# Fitting a minibinder to a helical face of a Chloroflexota phosphatase-domain protein

A surface that mixes oily side chains with charged ones poses a chemical problem: covering nonpolar groups is favorable, but stripping water from their polar neighbors has a cost. Here that surface was a largely helical face of the phosphotyrosine protein phosphatase I domain-containing protein from a Chloroflexota bacterium. All structures and binding effects below were computed, and would need confirming by experiment.

Target sequence: MQRVLIVDPDHGARSQMADALLRNAVMLIPGVSPDQYDIASAGTDPAGSLDGVADVLREIGVGFEPARRALVTALRPPPDLLIVVCEEDCGSCPYVPGARHVVRWPQPDPDGVPADERIGVLRHIREDLGLRAAMLVNLGGLPRR

Starting 63-residue minibinder: MIYRHRIPRADAARAHDNLAFVFARMAGLRRRPPRFSAELLGGTEGDVELIIDSDRKTVTVVV

Co-folded model of the target and the binder:
Amino acid sequence: MQRVLIVDPDHGARSQMADALLRNAVMLIPGVSPDQYDIASAGTDPAGSLDGVADVLREIGVGFEPARRALVTALRPPPDLLIVVCEEDCGSCPYVPGARHVVRWPQPDPDGVPADERIGVLRHIREDLGLRAAMLVNLGGLPRR
Amino acid sequence: MIYRHRIPRADAARAHDNLAFVFARMAGLRRRPPRFSAELLGGTEGDVELIIDSDRKTVTVVV
């Protein structure tokens, strides 16, 4: 069992889309069972908006189960892989001591844009996170059977 | 953006097909794209290079 934790500042659209897209990528790959991985997500202050997230994931046939989880409840045991989904220049990106491997998937904050731009920003985030999840699973970031 | 990865030759067809499928779903296509012909690889030993173009949504195996 490999433990994967995906974090952002607010347990909002970015970390929860990454969670859903990574689960989807694992399920699509032959010879890899979802039972081999424990995928979870959390945020420092879990108040991020999930508006539009289910809609943009449905556009590509990806299921979504919304959640709220404070990072403080997810620190132990430390993950095998920590995925950080923050803006690249953000000084408040979450950190988890003891993570064996850390990767960064920088994403803009969809809560920081006008409401009429949100869906477009969510689609761009979805495309980048979907590709990064597929590369992680297919190109050696996760164990294979 | 262009991503370049060296991967085992034995994994190349699967990696190509899975990434191409992801790009097709992002574009709204319901049919699976054509599978990579493993015969083009010439065997299973060594490494090949995958080139992933996220702007054009293409995956290329450099044999």
């Amino acid at each position: 069992m490999q433990r994967v934790l995906i974090v952002d500042p607010d347990h909002g659209a970015r970390s929860q889309m990454a969670d859903a897209l990574l689960r989807n990528a694992v399920m699509l790959i032959p010879g890899v069972s979802p039972d081999q991985y424990d995928i979870a997500s959390a945020g420092t202050d879990p108040a991020g908006s999930l508006d539009g997230v289910a809609d943009v994931l449905r556009e590509i046939g990806v299921g979504f189960e919304p959640a709220r989880r404070a990072l403080v409840t997810a620190l132990r045991p430390p993950p095998d892989l920590l995925i950080v989904v923050c803006e690249e220049d953000c000084g408040s990106c979450p950190y988890v001591p003891g993570a064996r491997h850390v990767v960064r998937w920088p994403q803009p904050d969809p809560d920081g844009v006008p409401a009429d731009e949100r869906i477009g920003v969510l689609r761009h985030i979805r495309e980048d996170l979907g590709l990064r999840a597929a590369m992680l699973v297919n190109l050696g970031g996760l164990p294979r059977r | 953006m262009i991503y370049r990865h060296r991967i085992p030759r034995a994994d190349a067809a699967r990696a190509h097909d899975n990434l191409a499928f992801v790009f097709a779903r992002m574009a709204g296509l319901r049919r699976r794209p054509p599978r990579f012909s493993a015969e083009l690889l010439g065997g299973t030993e060594g490494d090949v290079e995958l080139i992933i173009d996220s702007d054009r949504k293409t995956v290329t195996v450099v044999v």

Every substitution was made in the binder, on the parent sequence, meaning the best design up to that point.

## The binder's strands and helix

In silico, the affinity of p.Tyr3Phe was on par with the parent sequence. The substitution removed a hydroxyl from the first strand, but neither version could be placed reliably on the target, so there were no contacts to compare.

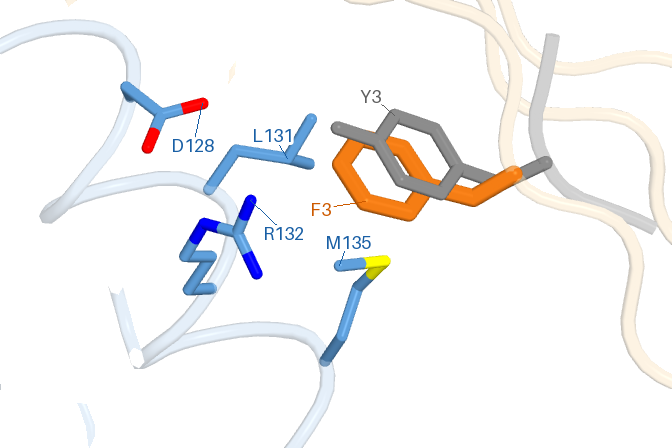
p.Tyr3Phe near target Asp128, Leu131, Arg132 and Met135, with the old side chain gray, the new one orange and target residues blue. Here and below, any dashes link polar atoms that lie close in one sampled model; the discussion ignores those that don't recur across predictions.

Set against the parent sequence, p.Phe21Met was indistinguishable in predicted binding. Trading a ring for a flexible thioether on the helix left the binding mode unresolved.

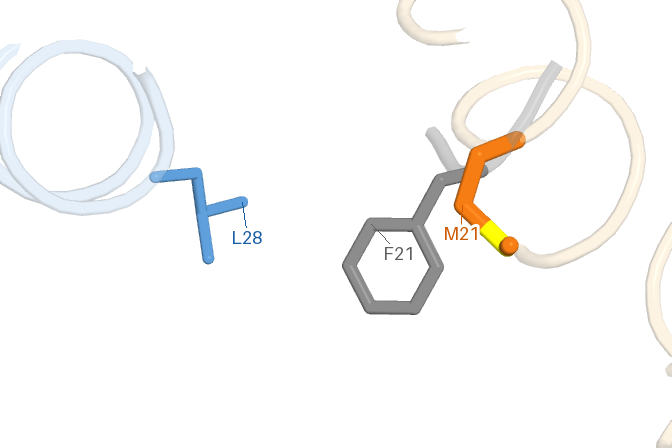
p.Phe21Met beside target Leu28.

Compared with the parent sequence, the binder carrying p.Phe23Trp and p.Ile52Phe showed a predicted loss of affinity. Both added bulk, on the helix and second strand respectively, but with no dependable model or separate variants, neither could be singled out.

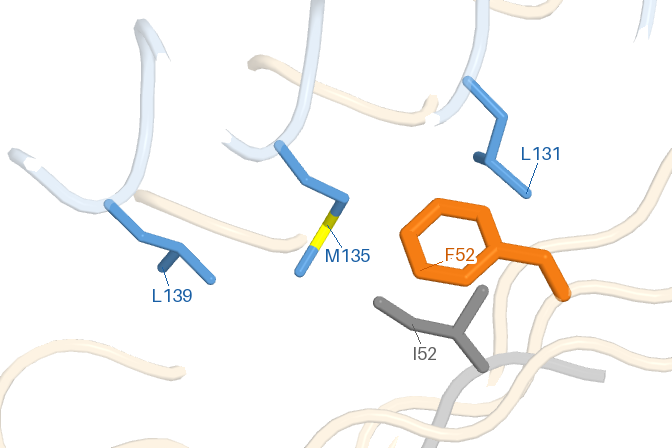
p.Ile52Phe with target Leu131, Met135 and Leu139.

Once p.Leu19Tyr was made, the binder was expected to grip more loosely than the parent sequence. This helix position became larger and more polar, although placement remained too uncertain for contacts to explain the loss. None of the substitutions so far was kept.

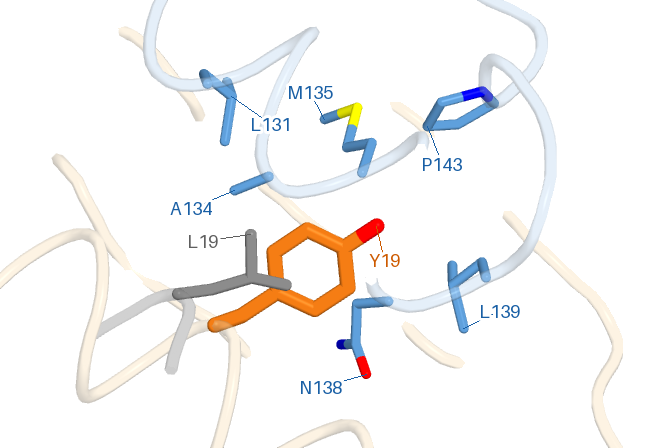
p.Leu19Tyr near target Ala134, Met135, Asn138 and Leu139.

In silico, p.Val22His improved affinity greatly over the parent sequence. The binder now took up a well-defined position, with His22 on its helix lying against target Gly130, Leu131 and Ala134. Glycine and alanine leave a shallow spot on a helix surface, which a flat imidazole plausibly covered better than a short, branched valine. Valine's weak helix preference may also have mattered. His22 was carried forward.

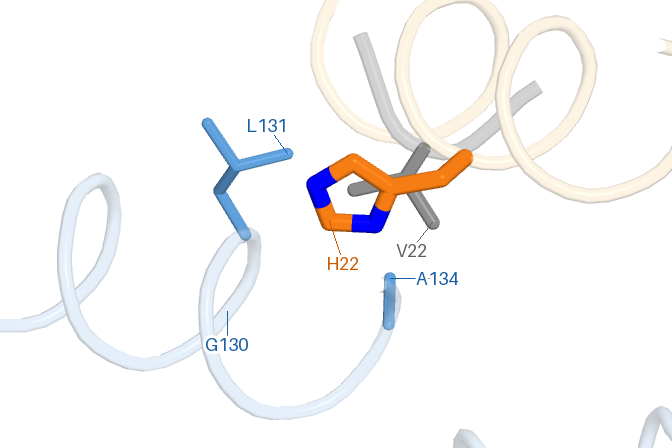
p.Val22His with target Gly130, Leu131 and Ala134.

## The first strand near target Leu139

When p.Phe was considered at strand position 5, as p.His5Phe, predicted binding matched the parent sequence. Binder His5 had touched target Leu139, and phenylalanine also reached target Met135, while binder Arg25 gained a hydrogen bond to the backbone of target Ile60. These additions brought no evident benefit.

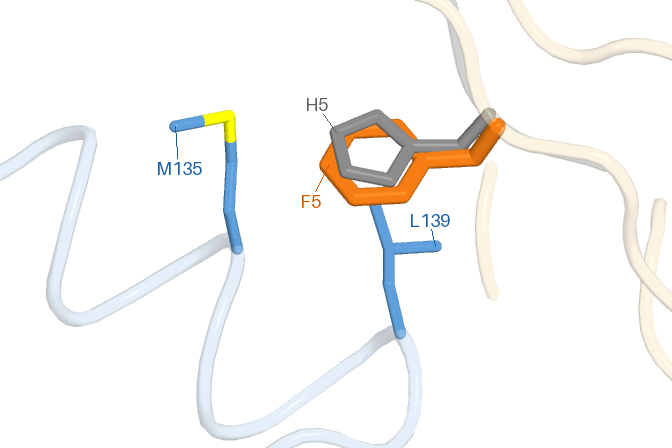
p.His5Phe with target Met135 and Leu139.

Relative to the parent sequence, p.His5Trp showed no real change in computed affinity. The indole likewise covered target Met135 and Leu139, and binder Leu50 gained contact with the latter. Position 5 seemed tolerant of different rings, and histidine stayed.

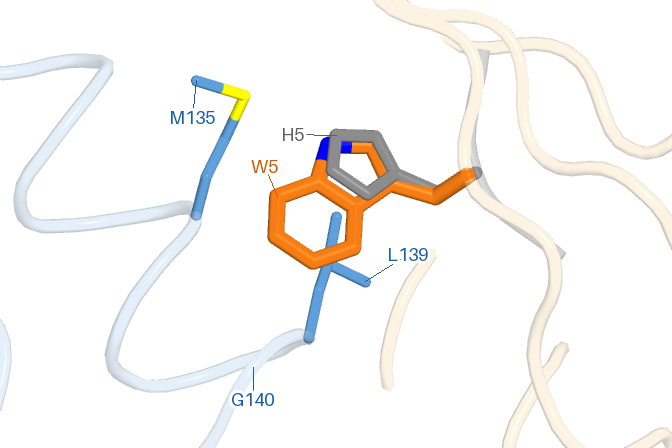
p.His5Trp near target Met135, Leu139 and Gly140.

## Where the helices meet

With p.His22Tyr, the binder was predicted to hold far more loosely than the parent sequence. Tyrosine kept target Gly130 and Ala134, hydrogen-bonded to the Gly130 backbone and reached target Leu28 and Ile29, but lost target Leu131. Binder His5, Ala15 and Asn18 gained contacts, while binder Leu19 lost target Leu139. The longer ring may have shifted the helix away from packing that mattered more than anything gained.

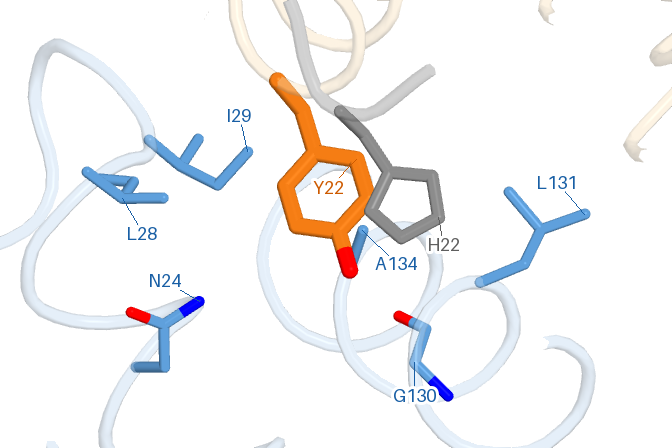
p.His22Tyr among target Leu28, Ile29, Gly130, Leu131 and Ala134.

The modelled affinity of p.Arg25Lys was level with the parent sequence. Both side chains rested against target Leu28, and both offer a hydrocarbon stem with a positive tip, which probably made them interchangeable here.

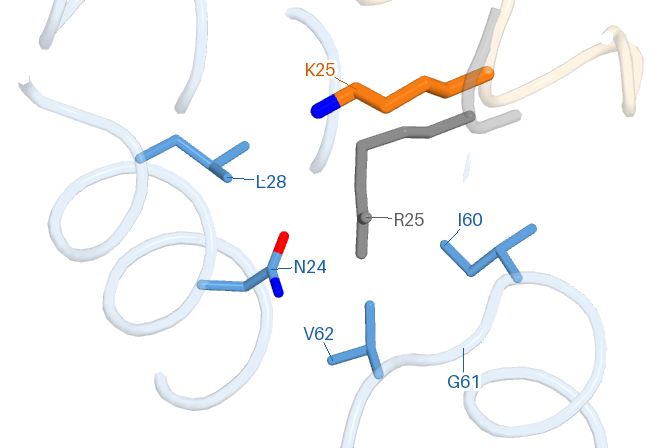
p.Arg25Lys near target Asn24, Leu28 and Ile60.

Weighed against the parent sequence, p.Asn18Gln was indistinguishable in computed binding. The longer amide still touched target Asn138 but lost asparagine's hydrogen bond to it. That bond apparently contributed little, as is common where water competes for the same groups. The parent sequence stood unchanged.

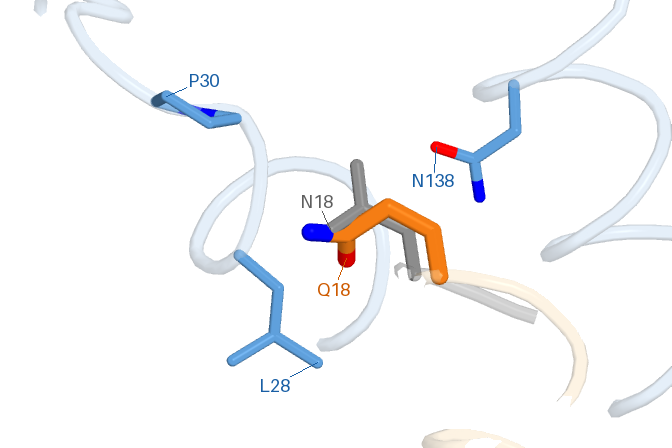
p.Asn18Gln with target Leu28, Pro30 and Asn138.

## Around target Met135

In comparison with the parent sequence, the binder carrying p.Tyr3Asn lost predicted affinity. Tyrosine had spanned target Leu131 and Met135, whereas asparagine reached only Met135. Binder His5 picked up target Met135 and binder Arg25 hydrogen-bonded to target Asn24, but this apparently did not replace the ring's broad nonpolar cover.

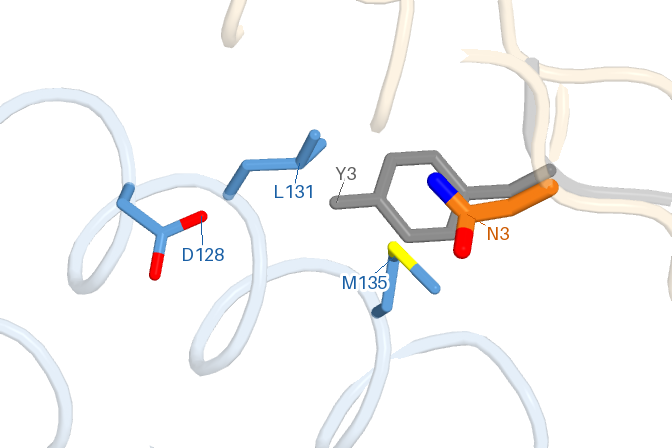
p.Tyr3Asn with target Asp128, Leu131 and Met135.

After p.Leu19Trp, the expected grip was far looser than that of the parent sequence. Leucine had nestled against target Ala134, Met135 and Leu139, and with tryptophan the binder could no longer be placed reliably. Together with the earlier tyrosine variant, this suggested a space too tight for large rings. Binder Tyr3 and Leu19 both stayed.

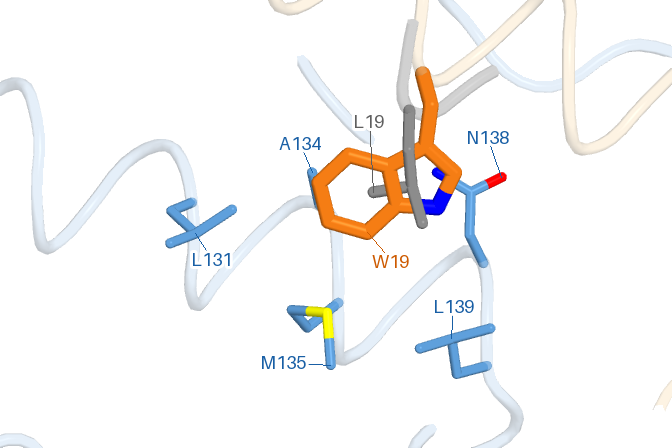
p.Leu19Trp among target Leu131, Ala134, Met135 and Leu139.

## The helix flank and second strand

In silico, p.Phe21Gln improved affinity over the parent sequence. Phenylalanine had only grazed target Leu28, and glutamine made no lasting contact, so contacts did not explain the gain. A polar residue may have suited this apparently exposed helix position. That would fit the neutral result for nonpolar methionine, although it was tried before His22 was present. Gln21 was carried forward.

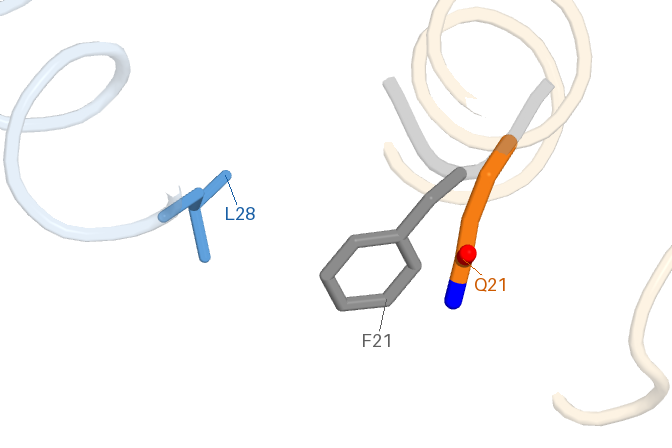
p.Phe21Gln beside target Leu28.

Set against this parent sequence, p.Leu50Glu was far inferior in predicted binding. Leucine on the second strand had leaned on target Leu139. Glutamate found no stable partner, and binder His5 and Leu19 lost that same target residue too. The charge probably disrupted a small hydrophobic cluster, and a new hydrogen bond from the binder's Ala15 backbone to target Asn138 did not compensate.

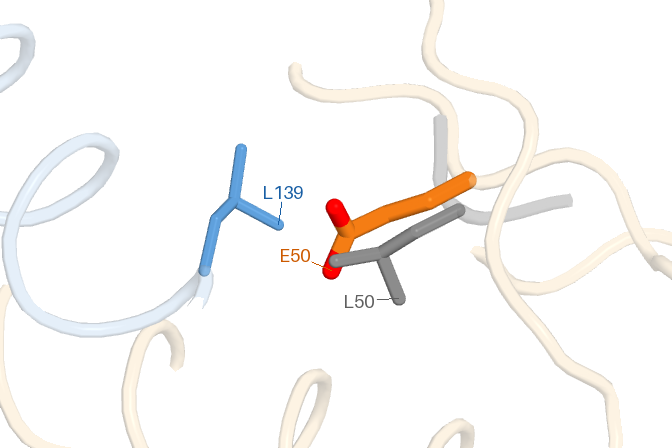
p.Leu50Glu beside target Leu139.

## The binder's loops and the adjoining helix

Compared with the parent sequence, p.Met1Arg showed essentially unchanged computed affinity. The terminal methionine had no persistent contact, while arginine sat near the like charge of target Arg132, and binder Arg25 gained contact with target Leu28. A mobile, solvated terminus may have softened any repulsion. Met1 stayed.

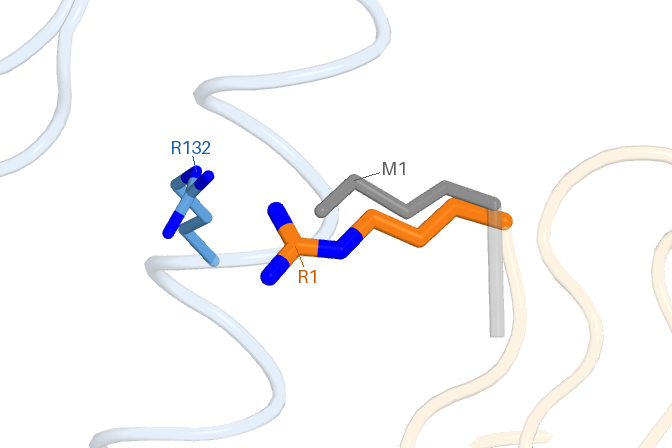
p.Met1Arg beside target Arg132.

Once p.Gln21Asp and p.Gly28Arg were made together, the binder was predicted to grip more tightly than the parent sequence. Position 21 remained without a regular partner. In the loop, where glycine had made no lasting contact, Arg28 lay against target Glu59 and hydrogen-bonded to its backbone, and binder Met26 gained contact with target Arg126. A long, positive side chain plausibly suited this acidic spot, but neither substitution was tried alone, so the credit could not be divided. Both were kept.

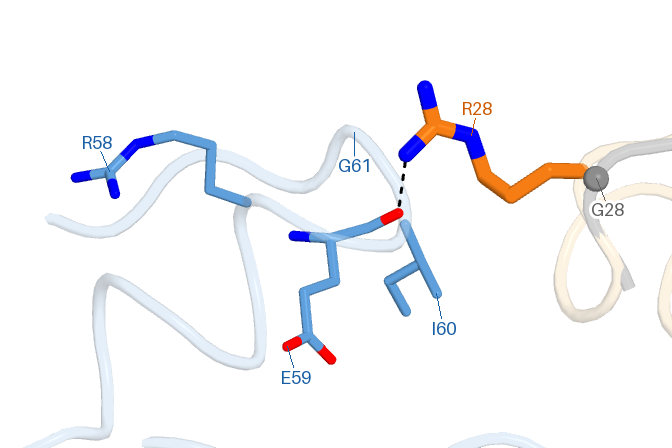
p.Gly28Arg near target Arg58, Glu59, Ile60 and Gly61.

The modelled affinity of p.Phe23Gln declined sharply relative to the parent sequence. Phenylalanine on the helix had pressed against target Leu131, and with glutamine no dependable binding mode remained. The ring probably supplied hydrophobic packing that an amide could not, and may also have supported the binder's own fold.

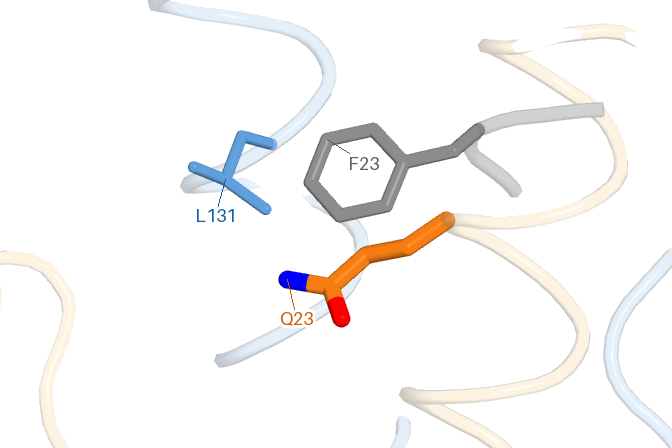
p.Phe23Gln beside target Leu131.

## The whole interface

The best design carried p.Phe21Asp, p.Val22His and p.Gly28Arg. It was predicted to bind far better than the starting design, with a confidently modelled interface.

Its sequence: MIYRHRIPRADAARAHDNLADHFARMARLRRRPPRFSAELLGGTEGDVELIIDSDRKTVTVVV

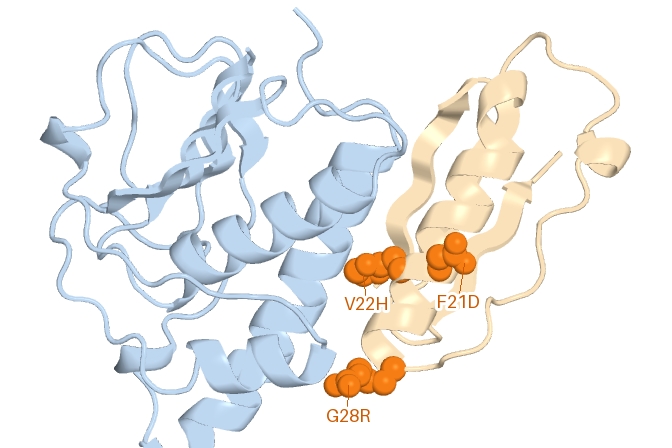
The final complex, with the target pale blue, the binder pale orange and side chains that differ from the start as orange spheres.

The predictions favored nonpolar cover over target Leu131, Ala134, Met135 and Leu139. The binder supplied it through Leu19 and Phe23 on its helix and Tyr3, Leu50 and Ile52 on its strands, with Tyr3 also hydrogen-bonding to target Asp128 in the final model. Over target Gly130, they favored the compact ring of binder His22, well ahead of valine or tyrosine. At the margins they favored a polar residue at binder position 21 and, in combination with Asp21, an Arg28 reaching target Glu59. Binder positions 1, 5, 18 and 25 tolerated the replacements tried.

The changes to avoid, by these predictions, were large rings at binder position 19, tyrosine at 22, the paired enlargement of 23 and 52, and amides or charges in place of the packing residues at 3, 23 and 50. Extra contacts elsewhere did not make up for predicted binding lost along with that central packing.